# Mutating a nanobody against a SPOR domain-containing protein

The site on this SPOR domain-containing protein mixes greasy and charged chemistry. A tryptophan, leucines and a methionine lie among lysines, an arginine and aspartates, so a binder must cover hydrophobic surface without stranding the polar groups beside it.

Target sequence: MPAATKVAAENTKTKPAAKNAKTKLADADEPKSKGKKKKNPKATYAIQVGAFKDKSLASDWVKKMQSRFGEHLTDSTTQIAKNDNGWYRTRFATLTKEQAAAACKSISAKHLDCMVIKPEA

Starting nanobody: QVQLQESGGGLVQAGGSLRLSCAASGRTSSIYSVGWFRQAPGKEREFVATILLILDFTYYTDSVKGRFTISRDNAKNTVYLQMNSLKPDDTAVYYCAATLRRSTFLTFAGAYQYWGQGTQVTVSS

Predicted starting complex, target first:
Amino acid sequence: MPAATKVAAENTKTKPAAKNAKTKLADADEPKSKGKKKKNPKATYAIQVGAFKDKSLASDWVKKMQSRFGEHLTDSTTQIAKNDNGWYRTRFATLTKEQAAAACKSISAKHLDCMVIKPEA
Amino acid sequence: QVQLQESGGGLVQAGGSLRLSCAASGRTSSIYSVGWFRQAPGKEREFVATILLILDFTYYTDSVKGRFTISRDNAKNTVYLQMNSLKPDDTAVYYCAATLRRSTFLTFAGAYQYWGQGTQVTVSS
């Protein structure tokens, strides 16, 4: 079995950070919600729900995750960022610790990979 | 253990359509995803389409997007590949493949544990 099957959810270094979580592709920097939205200072967590070699696959995956798990992702911001190894990591940011944990619990219950991403110190 | 059998291949003129079937038997309730791959003579096997069964998430290689549709019928334990607007470049042996393991490597042949024997698709100009 090729070792590549173990790489999909690997956490990698990345540059650290609107009511619905509509997908918006960003060039790795800082996706922003549009409009006036009160910021929650505790919403410093993210979840990572996959890593893909193809950007369009990563984008399609994010859309599917938003559609299926939207209850948990309503206030999140979407991040698709390419790491140094060429993988596009798919994340939903702007979550509280509790929101991130609940989202990953629901996603993992469907036997899908999910990892809570802590804020940087 | 899972066994896969493809059917539905054949000869068709360019612009035509075919529907491939991938019938699964054995431990079919444990299948996580089913993919379609193809191999033309002298070329490496390449990814065509995949479906993640728990979410009905589908993904396609660029050259077939808009022309091919992957779907499933759980009652028949069968996954289909509807191929429309066929081109001579689609000529290949088509393989279905399945894995029981969770993976985001859905486009890589190495992620799939079980393979069918293949069905020939030939598209004449």

All structures and binding changes here were computed from modelled interfaces, and none was measured. Residues are numbered sequentially along each chain, without an antibody numbering scheme. Each mutant was made from, and compared with, the best design so far, called the template.

## Y59W

Y59W, in CDR2, was predicted to impair binding severely. The binder's Tyr59 had hydrogen-bonded to target Asp54 and Ser56 and rested against Leu57. Tryptophan is bulkier and has no hydroxyl, which may explain why the mutant could not be placed reliably on the target.

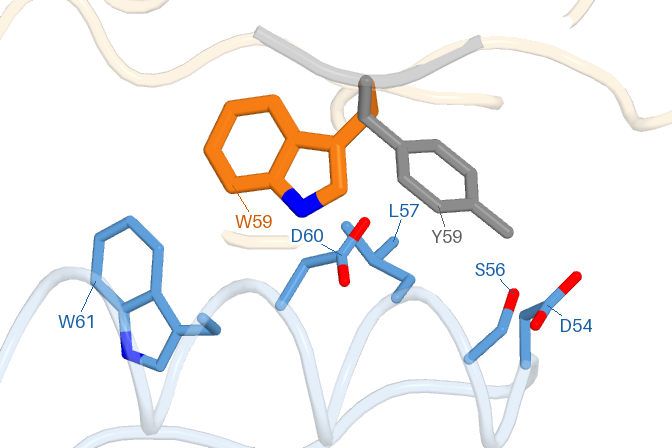
Y59W laid onto the template's pose near target Asp54, Ser56 and Leu57, with the old side chain gray, the new one orange and target residues blue. Dashes in these pictures mark polar contacts in a single prediction; the text follows the consensus of the predictions, so the two can differ.

## D56Q and F105V

With D56Q and F105V, the modelled interaction got weaker and the binding geometry became uncertain. Asp56 in CDR2 had only grazed target Lys64, while Phe105 in CDR3 had lain against target Trp87. Losing either the negative charge or the aromatic contact could have been responsible.

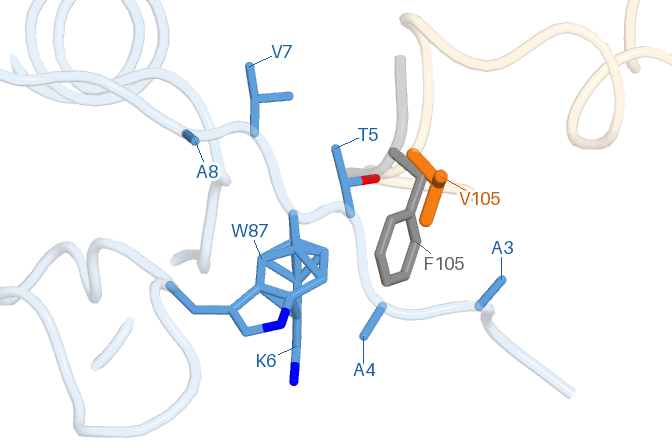
F105V with target Trp87 and the stretch from Ala3 to Ala8.

## F57Q and F108Y

F57Q and F108Y together were predicted to diminish binding sharply, leaving no dependable arrangement. Phe57 in CDR2 had covered target Leu57, Asp60, Trp61 and Lys64, and Phe108 in CDR3 had touched target Lys53. Both replacements added polarity at nonpolar contacts, but their effects could not be separated.

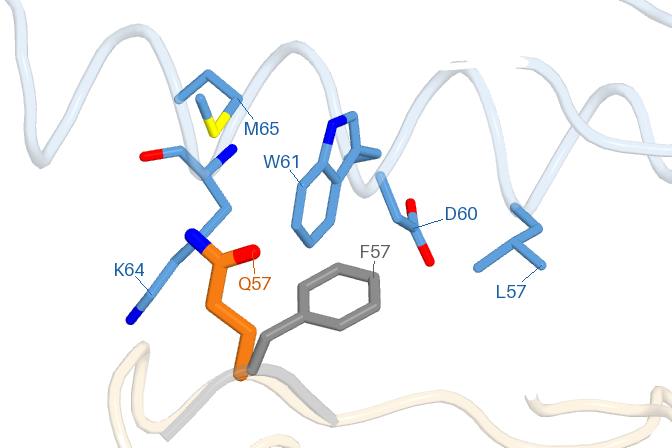
F57Q laid onto the template's pose near target Leu57, Asp60, Trp61 and Lys64.

## F57Y

F57Y alone was predicted to be highly damaging, and the complex was no longer well defined. The mutation merely added a hydroxyl to the ring that had faced target Leu57 and Trp61. This suggested a snug site with no room or partner for that polar group.

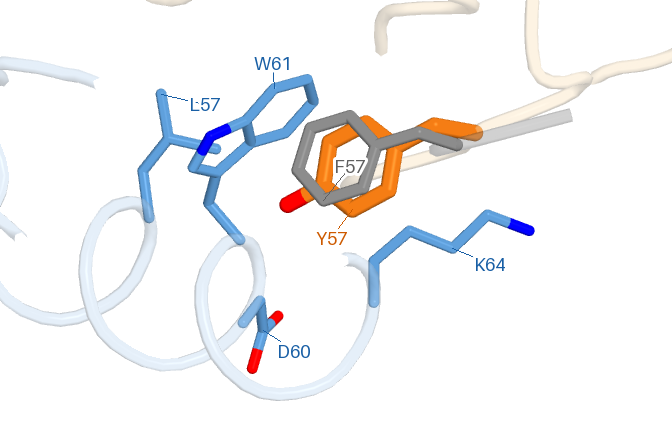
F57Y beside target Leu57, Asp60, Trp61 and Lys64.

## L55E

The modelled interaction got much weaker with L55E, and no trustworthy placement emerged. Leu55 in CDR2 had nestled among target Trp61, Lys64, Arg68 and Leu112, its backbone hydrogen-bonded to Lys64. Despite the positive charges nearby, a carboxylate was probably costly to bury against the tryptophan and leucine.

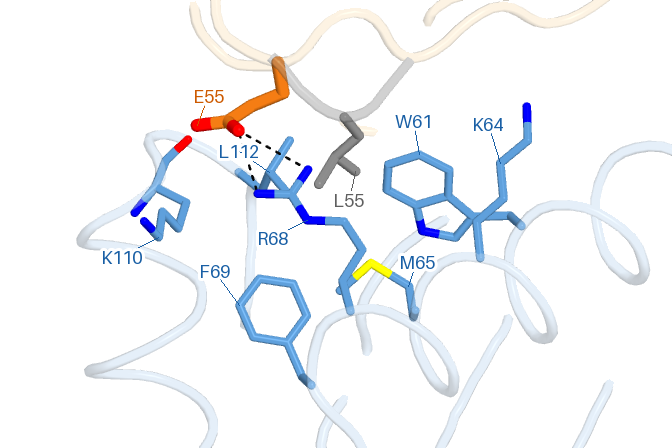
L55E among target Trp61, Lys64, Arg68 and Leu112.

## L55S and G110N

Combining L55S with G110N was predicted to impair binding greatly and left the docking unresolved. Serine would fill little of the space Leu55 had occupied between target Trp61 and Leu112. Gly110 in CDR3 had made no consistent target contact, although replacing it could have altered the loop.

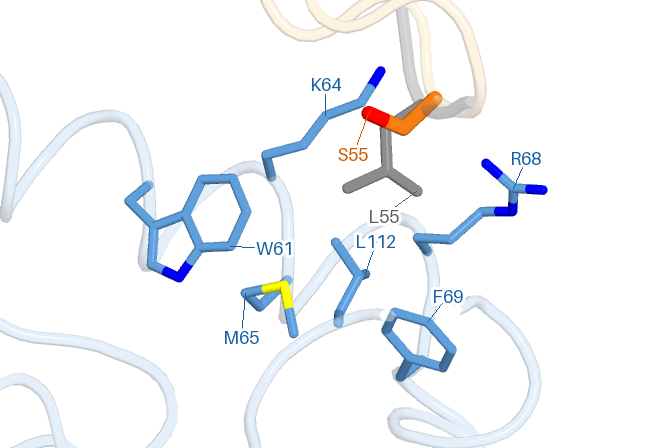
L55S laid onto the template's pose near target Trp61, Lys64, Arg68 and Leu112.

## R102I

R102I, in CDR3, was predicted to be tolerated, with essentially no change. Arg102 had formed a salt bridge with target Asp113 and both touched His111 and Leu112 and hydrogen-bonded to their backbone. Isoleucine kept only a contact with His111, so those polar bonds apparently gave little net benefit. The template retained arginine.

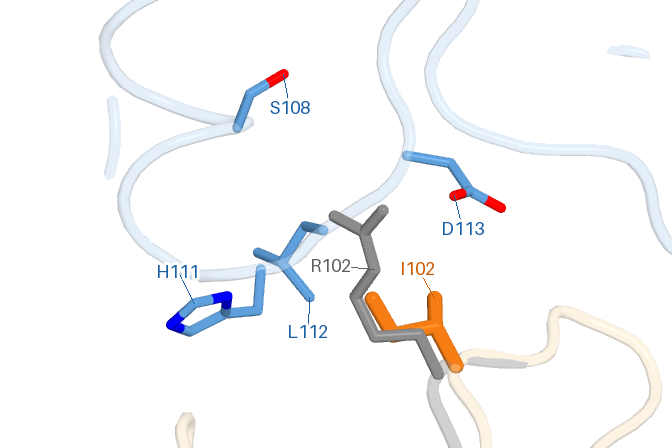
R102I beside target His111, Leu112 and Asp113.

## L55G and F105A

L55G with F105A was predicted to be severely damaging, and no convincing complex formed in the model. The pair removed both the leucine facing target Trp61 and the ring facing target Trp87. The loss of hydrophobic cover was a likely cause, though neither site could be singled out.

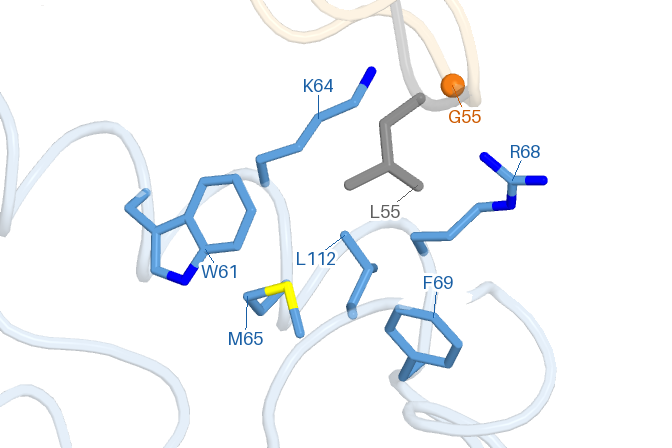
L55G laid onto the template's pose near target Trp61, Lys64, Arg68 and Leu112.

## Y59I and F105L

For Y59I plus F105L, the modelled interaction got far weaker and the nanobody's position was uncertain. Isoleucine could not reproduce the tyrosine's hydrogen bonds to target Asp54 and Ser56, and leucine offered target Trp87 no aromatic face. Either loss might have mattered.

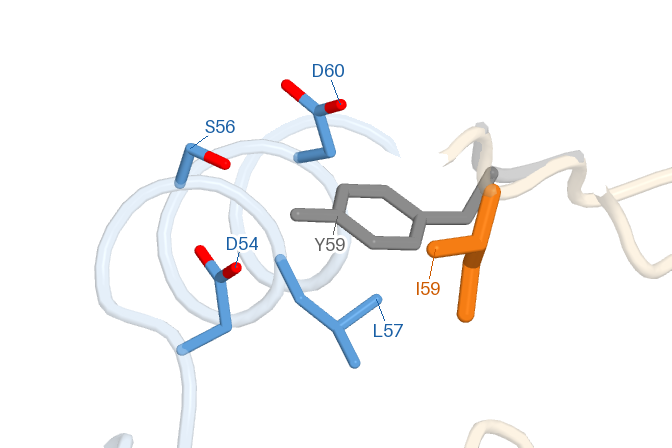
Y59I laid onto the template's pose near target Asp54, Ser56 and Leu57.

## L55I

L55I was predicted to improve binding. Like leucine, isoleucine sat against target Trp61, Lys64 and Leu112 and kept the backbone hydrogen bond to Lys64, but the nanobody shifted and this residue's contact with Arg68 disappeared. The contacts alone did not explain the gain; branching closer to the backbone may have given a better hydrophobic fit. This mutant became the template.

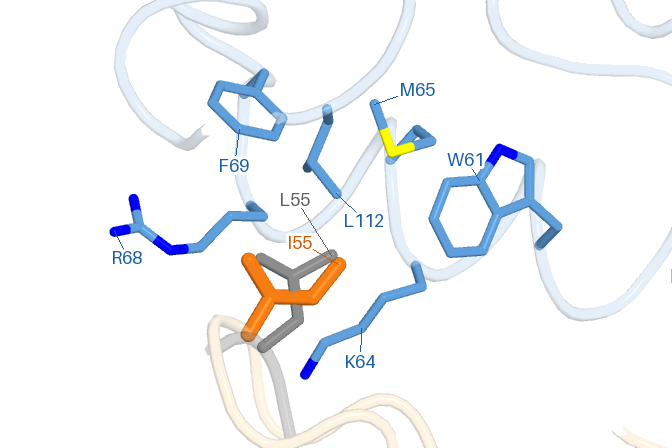
L55I among target Trp61, Lys64, Arg68 and Leu112.

## R102N and T104V

R102N and T104V, both in CDR3, were together predicted to diminish binding. In a shifted complex, Asn102 kept the hydrogen bond to the backbone of target His111, lost the side-chain packing there, and traded the Asp113 salt bridge for a hydrogen bond. Val104 touched target Phe52 as threonine had. Since isoleucine had been tolerated at 102, the lost charge alone seemed an unlikely explanation.

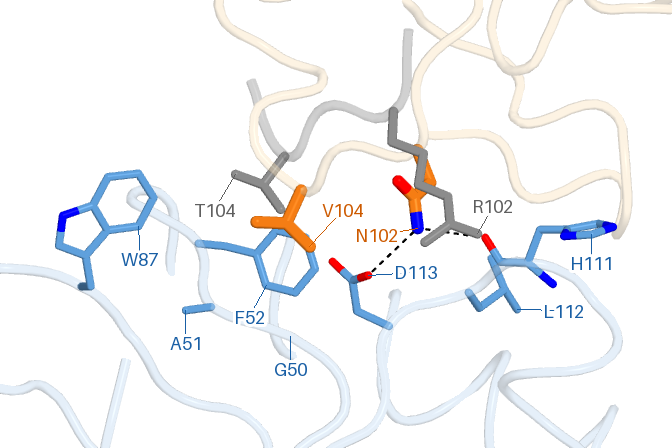
R102N and T104V with target Ala51, Phe52, His111 and Asp113.

## L52V and I54V

The CDR2 pair L52V and I54V was predicted to boost binding. Val52 still met target Trp61, while Val54 kept target Lys110 and exchanged His111 for Leu112. As the nanobody moved, its Arg102 gained contact with target Leu112 and closer packing on Asp113, but lost its hydrogen bond to the His111 backbone. Smaller side chains may have allowed a better seating, though neither was tested alone. Both mutations joined L55I in the template.

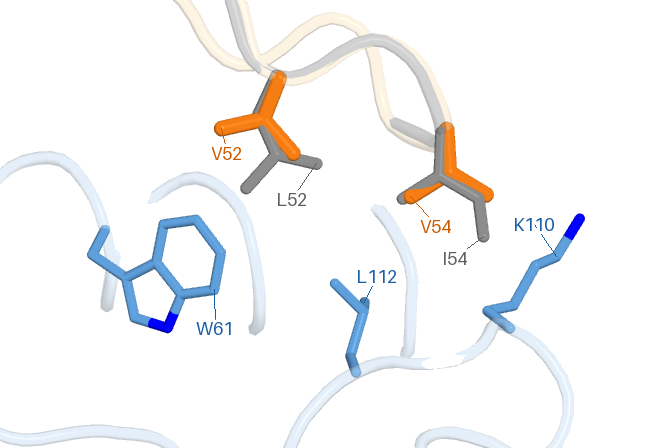
L52V and I54V near target Trp61, Lys110 and Leu112, with the old binder laid onto the new pose.

## Y32G and D56N

Y32G with D56N made the modelled interaction weaker. Glycine removed the contact between Tyr32 in CDR1 and target Leu112. The backbone of the binder's Asp56 had hydrogen-bonded to target Lys64, which Asn56 only brushed. The nanobody also shifted, pulling Thr104 off target Ala51 and Phe52 and loosening Arg102 against Asp113, so the cost may have been spread across the interface.

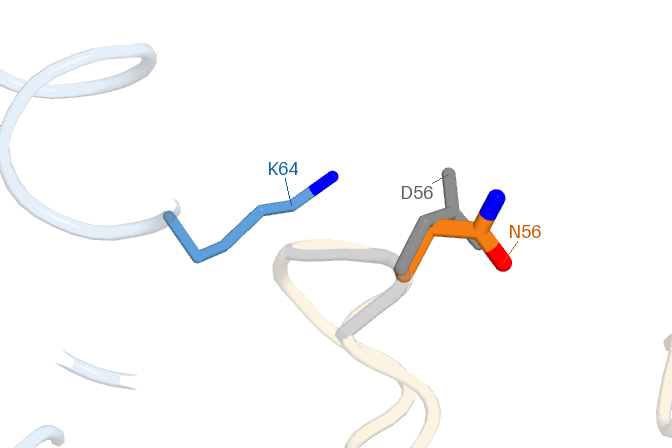
D56N beside target Lys64.

## Y59S

Y59S was predicted to impair binding. Serine hydrogen-bonded to target Asp60, but lost the tyrosine's bonds to Asp54 and Ser56 and its contact with Leu57. In the altered pose, the binder's Arg102 regained its bond to the His111 backbone while giving up packing against Leu112 and Asp113. A hydroxyl seemed insufficient without the ring's reach and surface.

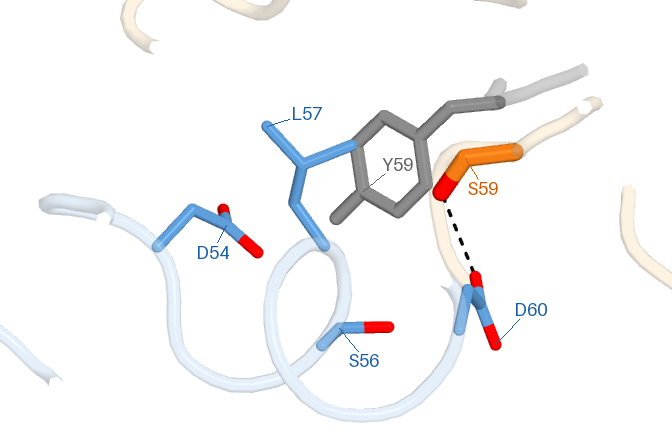
Y59S near target Asp54, Ser56, Leu57 and Asp60.

## Y59L and S103Y

Y59L and S103Y were jointly predicted to be very damaging, with no credible docking. Leucine lacked the hydroxyl that had engaged target Asp54 and Ser56, and tyrosine added bulk at CDR3 position 103, where serine had made no lasting contact. The result fitted the other substitutions at 59, but S103Y may have contributed.

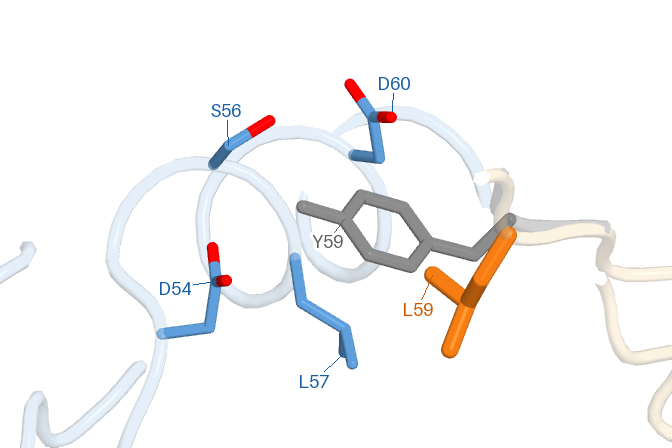
Y59L laid onto the template's pose near target Asp54, Ser56, Leu57 and Asp60.

## What the target wants from a binder

The best design carried L52V, I54V and L55I. It was predicted to bind far more strongly than the starting nanobody, through a well-defined interface.

Final nanobody: QVQLQESGGGLVQAGGSLRLSCAASGRTSSIYSVGWFRQAPGKEREFVATIVLVIDFTYYTDSVKGRFTISRDNAKNTVYLQMNSLKPDDTAVYYCAATLRRSTFLTFAGAYQYWGQGTQVTVSS

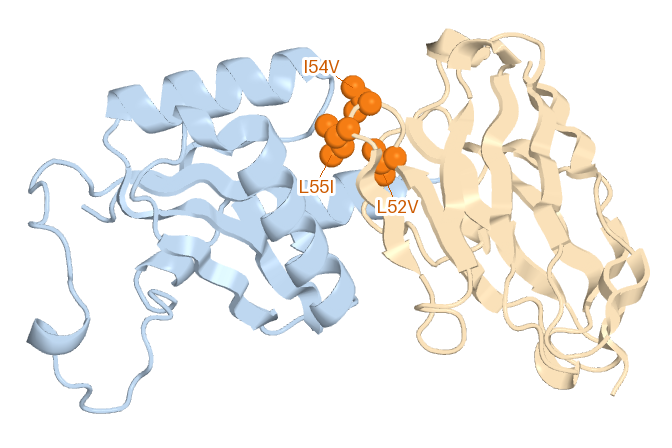
The whole final complex, with the target pale blue, the binder pale orange and the mutated side chains as orange spheres.

The predictions favored compact, branched hydrophobic residues in CDR2: valines at 52 and 54 as a pair, and isoleucine at 55. These covered target Trp61, Lys64, Lys110 and Leu112, and in the final model Ile55 also reached Arg68. Binder position 57 was best left as phenylalanine against the target helix, and 59 as tyrosine, with its hydroxyl near target Asp54 and Ser56.

Around this core, the binder's Tyr32 met target Leu112, Asp56 met Lys64, framework Lys65 met Ser56, Thr104 met Ala51 and Phe52, and Phe105 met Trp87. Their individual worth was never isolated. Position 102 accepted either arginine or isoleucine in the starting background.

The predictions argued against a negative charge at 55, an added hydroxyl at 57, and any of the replacements tried at 59. Mutants with very small residues at 55, or without the ring at 105, also fared poorly, though always alongside a second mutation.